An arginine on a strand of the target lay amid heavy-chain (HC) and light-chain (LC) loops of the starting antibody Fv. The target was UPF0235 protein CVT80_05070 from Alphaproteobacteria, or possibly one domain of it. All structures and outcomes here were computed, and none was checked by experiment.

Target: MAARPRVSAEFDPAPFLDGTPFAVRATPRAGAEALRCEPGPPPVLHVRVTAPPDAGRANAAVVALLARALGVPKTRLELLRGGSGRDKLFRVRP

Starting Fv: VH: EVQLVESGAEVKKPGSSVKVSCKASGYTLSDYYMHWVRQAPGQGLEWMGGIILTSGKTYYAQKFQGRVTITADESTSTAYMELSSLRSEDTAVYYCARERLDEKDGKAVWGQGTTVTVSS VL: QSALTQPASVSGSLGQSVTISCTGTSSDVGDIFMVSWYQQHPGKAPNLMIYEDKRASGVSNRFSGSKSGNTASLTISGLQAEDEADYYCSSLQLILTSVFGGGTKLTVL

The predicted pose of the binder on its target:
Amino acid sequence: MAARPRVSAEFDPAPFLDGTPFAVRATPRAGAEALRCEPGPPPVLHVRVTAPPDAGRANAAVVALLARALGVPKTRLELLRGGSGRDKLFRVRP
Amino acid sequence: EVQLVESGAEVKKPGSSVKVSCKASGYTLSDYYMHWVRQAPGQGLEWMGGIILTSGKTYYAQKFQGRVTITADESTSTAYMELSSLRSEDTAVYYCARERLDEKDGKAVWGQGTTVTVSS
Amino acid sequence: QSALTQPASVSGSLGQSVTISCTGTSSDVGDIFMVSWYQQHPGKAPNLMIYEDKRASGVSNRFSGSKSGNTASLTISGLQAEDEADYYCSSLQLILTSVFGGGTKLTVL
């Protein structure tokens, strides 16, 4: 049984879907997957993944979690910056 | 290969405005963050603002909010920075710089700088 | 106060290493987010050295960058005379604006 990430009941994906870049702070090697929105302007997404901090694995896990939480295919998510760090910049392509 | 060419030096009176252009050459389609940085004589670098060329979305340093306007003309690959209500402390070299929004190459491209002198 | 804090100057001897710090300290600035480092020799435009944790194209592996908490660091190993310059950090902030530190003059002894 695949665990669903923890997402706040108040999470609204709409601000993240218009193609404007948004900030993500990732925590690898967490005990469970979770997403929390720090409200803005602009809002910041805090993402916890169970993957190790290795950039390739952590990035893949972050993309997968974001895609599920935002309700978009992974192919619409673009990692713009921060491929090897915890602080990342993403956008959703139209 | 990619170059940013800025407009020429300007001498301005206090209270006037200056508009500096920055033309990109050799560039291909991708999202750019074009931004403006100035440096007064003997001073450090000061970020003024930027524009995402494909969306036209602009960002400004709080210090310059209300005095600076950054625009772009995608058809000519040119960005513009206009600074109004000039004062003597606005005397500086004004650089434009290009960053890709993504990390596809590690080259920063800077213009040669435009000297703006504000004197009465 | 919204600037990133850098030491005004650092020095090191030929062949040694130095580290230049860059700290975001004000709630007006927010946390540092995406940090870059620039080298500037007198009379010249700045040169990108480090973006995030990567070296810019053509930059010597003597230059490295790191970030821990709200402090970024530039380390220059094997100091050479041509490393004598001003060094600036910049940060893309979480509000998607940028800010420069005040700059650090590196003197090679």

Numbering is sequential along each chain, and residues without an HC or LC label belong to the target. The arginine, Arg81, formed a salt bridge with HC Glu99 and hydrogen bonds with the backbone of HC Arg100 and HC Leu101. Each mutant was made from, and compared with, the best design so far, called the reference.

## LC Leu96Val

LC Leu96 in CDR-L3, which only grazed Pro21, Pro42 and Leu89, was shortened to valine. The substitution was predicted to be neutral and was not kept. Valine had no steady contact, while LC Leu92 reached Arg81 and LC Leu94 reached Pro42, perhaps offsetting a small loss.

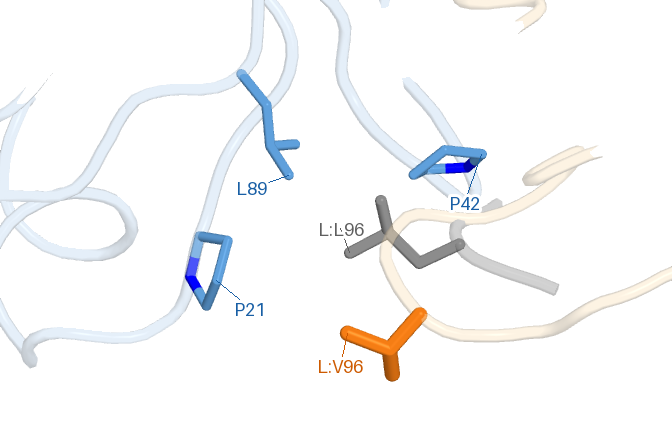
LC Leu96Val, with the old side chain in gray, the new one in orange and target Pro21, Pro42 and Leu89 in blue. Only one of the repeated predictions is pictured each time, with dashes for its possible hydrogen bonds; a bond that most other predictions lack is treated as absent in the text.

## HC Leu101Phe

Phenylalanine replaced HC Leu101 in CDR-H3, which rested on Leu80 and hydrogen-bonded to Arg81 through its backbone. Computed binding hardly moved, so leucine stayed. The ring kept both interactions and added Pro21, but LC Met34 lost Lys88. A larger hydrophobe apparently fitted without net benefit.

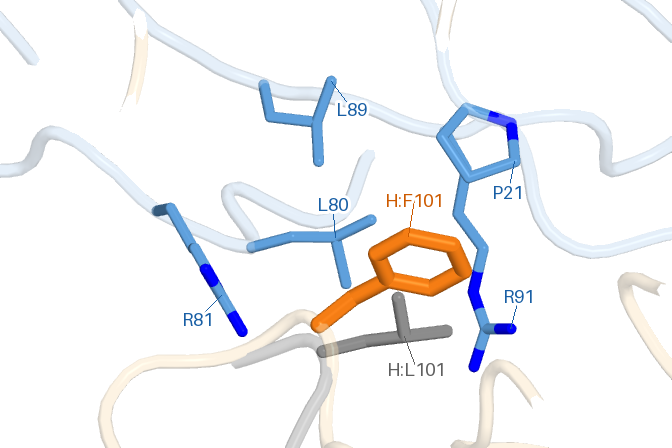
HC Leu101Phe near target Pro21, Leu80 and Arg81.

## HC Thr54Val

HC Thr54 in CDR-H2, without a steady target contact, became valine. Predicted affinity rose, and this mutant became the reference. Valine packed against Gly19, and LC Leu94 gained Ala23 and Asp87. Exchanging a hydroxyl for a methyl probably suited close packing against a glycine, which has no side chain in the way.

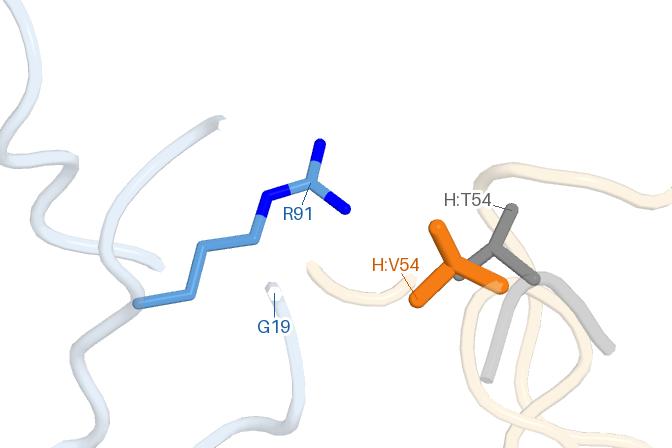
HC Thr54Val near target Gly19 and Arg91, with the old binder superimposed on the new pose.

## HC Glu99Tyr

Tyrosine took the place of HC Glu99, the CDR-H3 salt-bridge partner of Arg81. This was computed to be unfavorable, and glutamate was retained. Tyrosine found no lasting contact, the pose shifted, and HC Arg100 and HC Leu101 lost their backbone hydrogen bonds to Arg81. The charge pair likely helped position the whole loop.

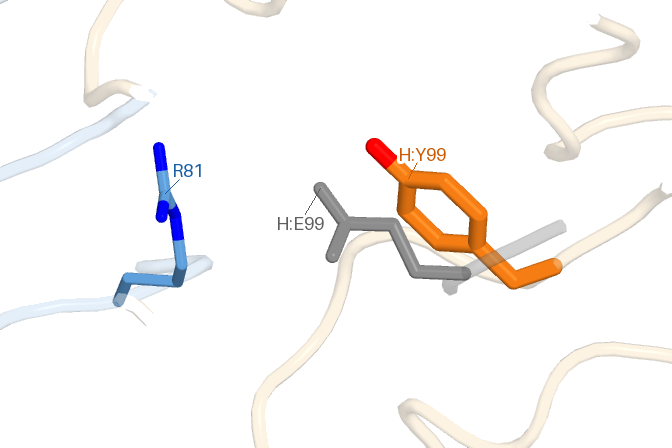
HC Glu99Tyr beside target Arg81.

## LC Met34Phe

LC Met34 in CDR-L1, then lying against Arg81 and Leu89, was changed to phenylalanine. Computed binding went up, and the substitution was carried forward. The ring covered the same residues plus Gly82, Asp87 and Lys88, while LC Glu52 gained packing on Arg81 and a hydrogen bond to the Gly82 backbone. A flat, rigid ring plausibly fitted this surface better than flexible methionine, and aromatic faces often pair well with arginine.

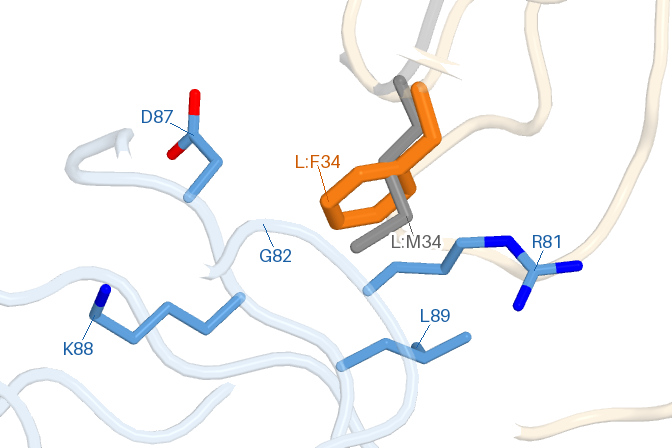
LC Met34Phe among target Arg81, Gly82, Asp87, Lys88 and Leu89.

## LC Phe34Asp

Aspartate replaced LC Phe34, which touched Arg81, Gly82 and the stretch from Asp87 to Leu89. Predicted affinity fell sharply, leaving the reference unchanged. Aspartate merely brushed Arg81, and both HC Glu103 and LC Glu52 lost hydrogen bonds to Gly82. Despite the basic residues nearby, the position seemed to need packing surface more than negative charge, which Asp87 may also have repelled.

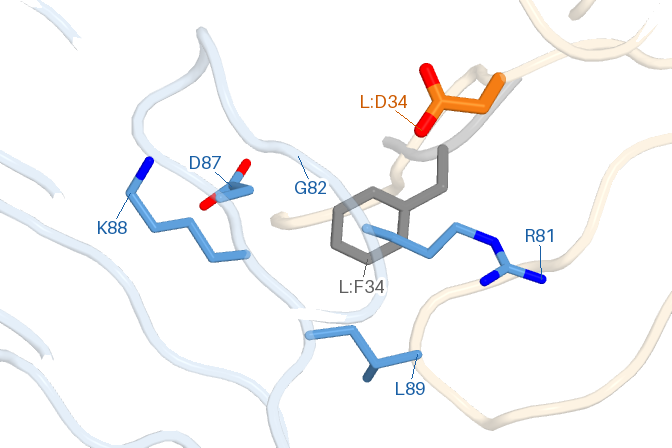
LC Phe34Asp with target Arg81, Gly82, Asp87, Lys88 and Leu89.

## HC Ile52Thr

HC Ile52 in CDR-H2, which leaned on Pro21, became threonine. The substitution was predicted to be deleterious and was dropped. Threonine still touched Pro21, but CDR-H3 lost hydrogen bonds to Arg81 and Gly82. The local contact did not explain the result, though a smaller, more polar residue may have supported the interface less well.

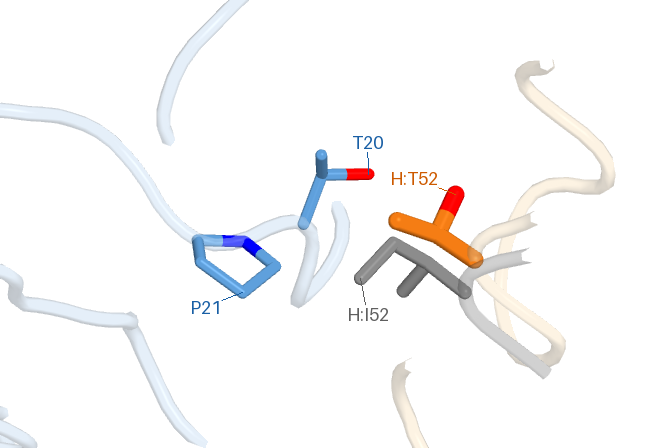
HC Ile52Thr beside target Thr20 and Pro21.

## HC Asp102Ser and LC Ile95Asn

Serine replaced HC Asp102 in CDR-H3, which lay on Leu80 close to the like charge of Glu78, and asparagine replaced LC Ile95 in CDR-L3, which touched Pro42. Together they were computed to be strongly favorable, and both entered the reference. Serine only skimmed Glu78 and Leu80, asparagine kept Pro42, and LC Leu92 gained Leu89, although HC Arg100 and HC Glu103 lost hydrogen bonds. Relief of charge repulsion was a plausible cause, but neither substitution was tested alone.

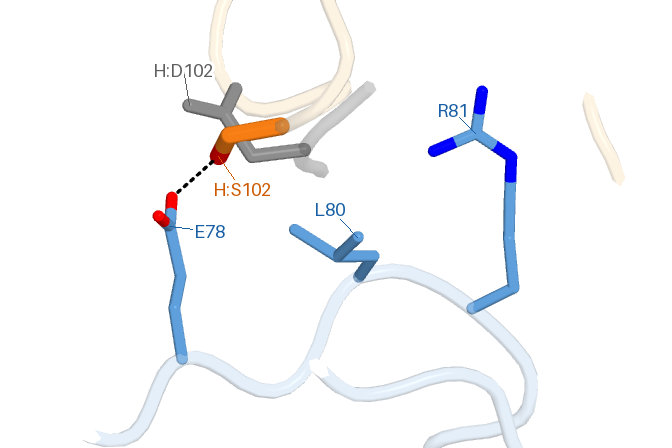
HC Asp102Ser near target Glu78, Leu80 and Arg81.

## LC Glu52Trp

LC Glu52 in CDR-L2, which contacted Arg81 and hydrogen-bonded to the Gly82 backbone, was exchanged for tryptophan. Computed binding went down steeply, so glutamate stayed. Tryptophan kept Arg81 but lost the hydrogen bond, and LC Phe34 came away from Gly82 and Asp87. The bulky indole probably disturbed neighboring packing as well as removing a polar anchor.

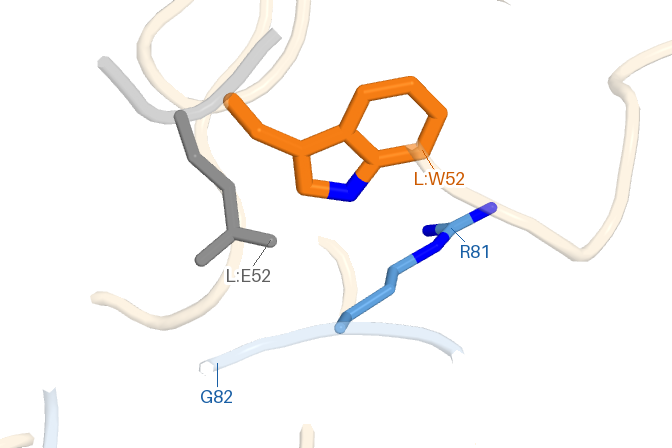
LC Glu52Trp beside target Arg81 and Gly82.

## HC Leu53Pro

Proline was placed at HC Leu53, a CDR-H2 residue with no stable target contact. Predicted affinity was essentially unchanged, and the reference stood. Proline likewise made no steady contact, which may explain the tolerance. New contacts from HC Glu103 to Leu79 and Gly83 brought no evident gain.

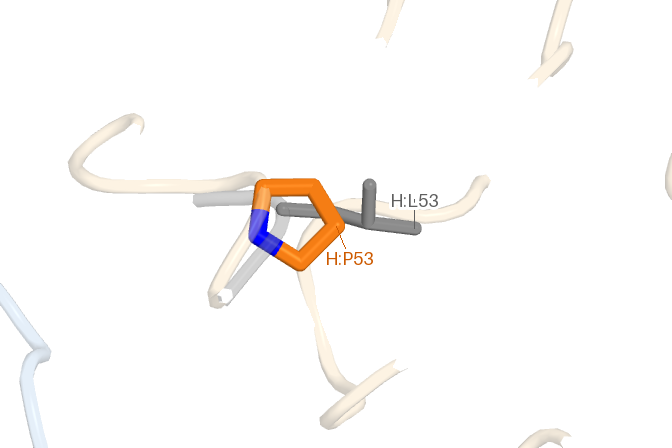
HC Leu53Pro, with no target residue close enough to be drawn.

## HC Ser55Phe and LC Phe34Trp

This mutant put phenylalanine at HC Ser55, a CDR-H2 hydrogen-bond partner of Thr20, and tryptophan at LC Phe34, on the patch around Arg81 and Leu89. The pair was predicted to be deleterious and was not adopted. In a shifted pose, HC Phe55 packed on Gly19 and Thr20 without the hydrogen bond, and LC Trp34 held only Arg81. HC Val54 left Gly19, and HC Lys57 lost a salt bridge with Asp18. Either larger side chain could have displaced the Fv.

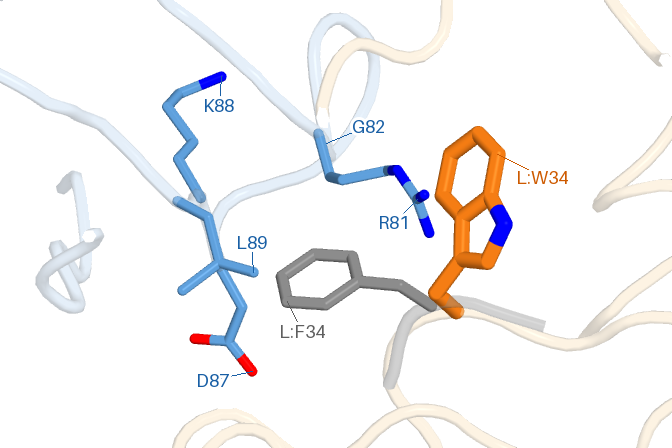
LC Phe34Trp with target Arg81, Gly82, Asp87, Lys88 and Leu89.

## HC Ser55Leu and HC Leu101Tyr

HC Ser55, hydrogen-bonded to Thr20, became leucine, while HC Leu101, which touched Pro21, Leu80 and Arg91 and hydrogen-bonded to Arg81, became tyrosine. The combination was computed to be highly unfavorable and was discarded. HC Leu55 traded its hydrogen bond for packing on Gly19 and Thr20, HC Tyr101 scarcely reached Leu80 and Arg81, and HC Val54 again lost Gly19. Since phenylalanine had been tolerated at HC 101 in an earlier background, the tyrosine hydroxyl or crowding in CDR-H2 seemed likelier causes than the ring itself.

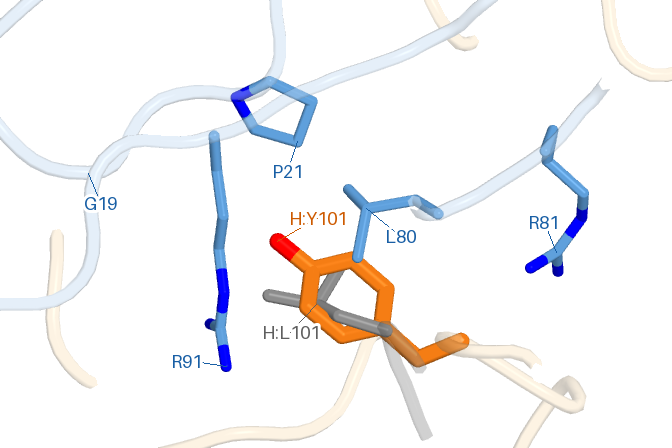
HC Leu101Tyr near target Pro21, Leu80, Arg81 and Arg91.

## LC Leu96Trp

LC Leu96, by now seated against Pro21 and Leu89, was enlarged to tryptophan. A large fall in predicted affinity followed, and leucine was kept. Tryptophan touched the same residues, but HC Val54 lost Gly19 and LC Glu52 lost Arg81. Given the earlier neutral valine, the position appeared to tolerate shrinking better than added bulk.

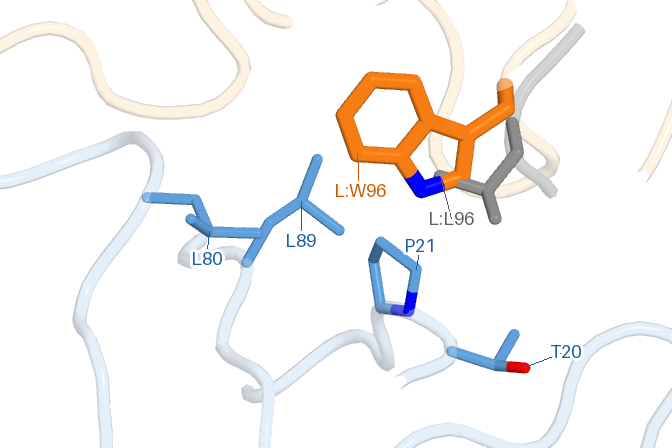
LC Leu96Trp near target Thr20, Pro21, Leu80 and Leu89.

## HC Ser102Trp and LC Leu92Asp

Tryptophan replaced HC Ser102, in faint contact with Glu78 and Leu80, and aspartate replaced LC Leu92 in CDR-L3, which rested on Leu89. Computed binding went far down, and neither was retained. The pose moved, neither new residue held a steady contact, and LC Phe34 lost Gly82. Bulk in CDR-H3, a charge beside hydrophobic Leu89, or both may have been responsible.

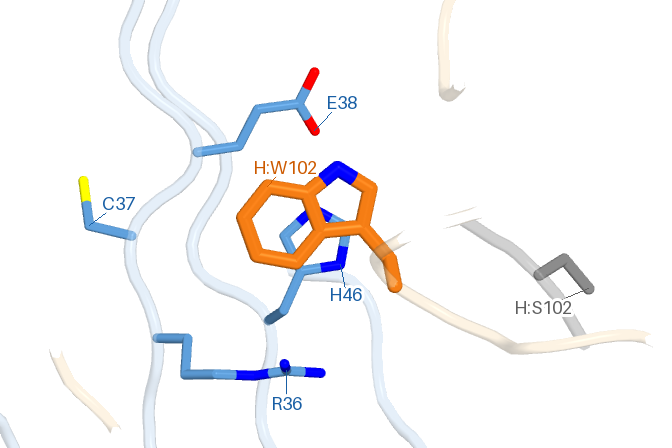
HC Ser102Trp with target Arg36, Cys37, Glu38 and His46, the old binder superimposed on the new pose.

## LC Asn95Tyr

LC Asn95, which lay against Pro42, was changed to tyrosine. This mutant was computed to be unfavorable, so asparagine remained. Tyrosine reached both Pro41 and Pro42, and HC Glu103 gained backbone hydrogen bonds to Leu79 and Leu80, while LC Leu92 lost Leu89. That loss may have mattered, but the contacts gave no clear explanation.

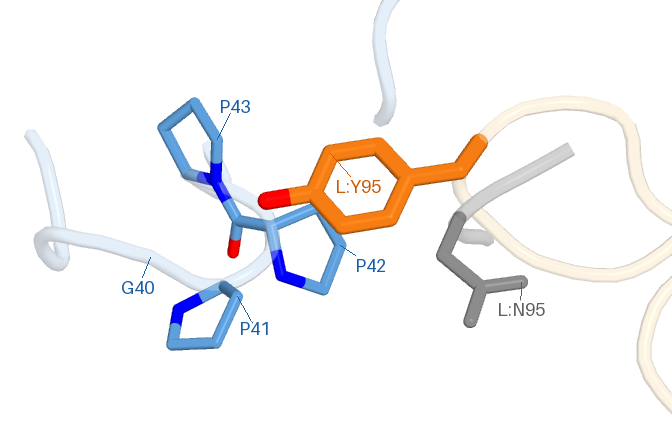
LC Asn95Tyr beside target Gly40, Pro41, Pro42 and Pro43.

## The resulting design

The best design was the mutant that introduced HC Asp102Ser and LC Ile95Asn, which also carried HC Thr54Val and LC Met34Phe. Its predicted binding was far better than that of the start, and its interface was modelled with confidence.

Final Fv: VH: EVQLVESGAEVKKPGSSVKVSCKASGYTLSDYYMHWVRQAPGQGLEWMGGIILVSGKTYYAQKFQGRVTITADESTSTAYMELSSLRSEDTAVYYCARERLSEKDGKAVWGQGTTVTVSS VL: QSALTQPASVSGSLGQSVTISCTGTSSDVGDIFFVSWYQQHPGKAPNLMIYEDKRASGVSNRFSGSKSGNTASLTISGLQAEDEADYYCSSLQLNLTSVFGGGTKLTVL

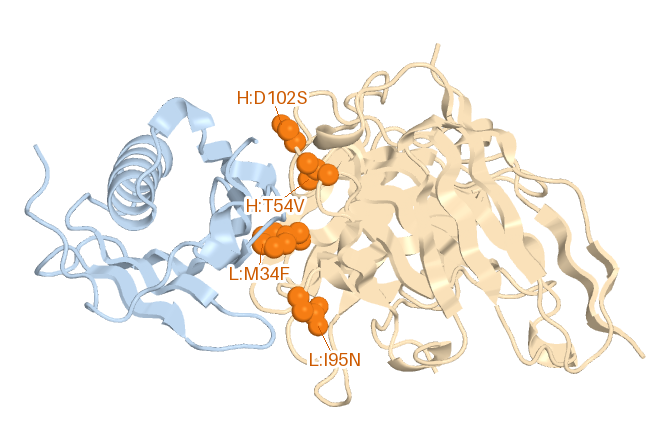
The final complex, with the target in pale blue, the binder in pale orange and side chains that differ from the start as orange spheres.

The predictions favored surrounding Arg81 with both charge and packing: salt bridges from HC Glu99 and HC Glu103, a backbone hydrogen bond from HC 101, a phenyl ring at LC 34, and LC Glu52 reaching the Gly82 backbone. Around Pro21, Leu80 and Leu89 they favored medium-sized hydrophobes at HC 52, HC 101, LC 96 and probably LC 92. The loop from Asp18 to Thr20 was met by valine at HC 54, a hydrogen-bonding serine at HC 55 and lysine at HC 57, while HC Asp31, never varied, paired with Arg91. A small uncharged residue at HC 102, near Glu78, was favored jointly with asparagine at LC 95.

The predictions argued against aromatic replacements for HC Glu99 or LC Glu52, aspartate at LC 34, threonine at HC 52, tyrosine at LC 95 and tryptophan at LC 96. Bulk at HC 55 or HC 102 also looked best avoided, though that evidence came only from paired substitutions.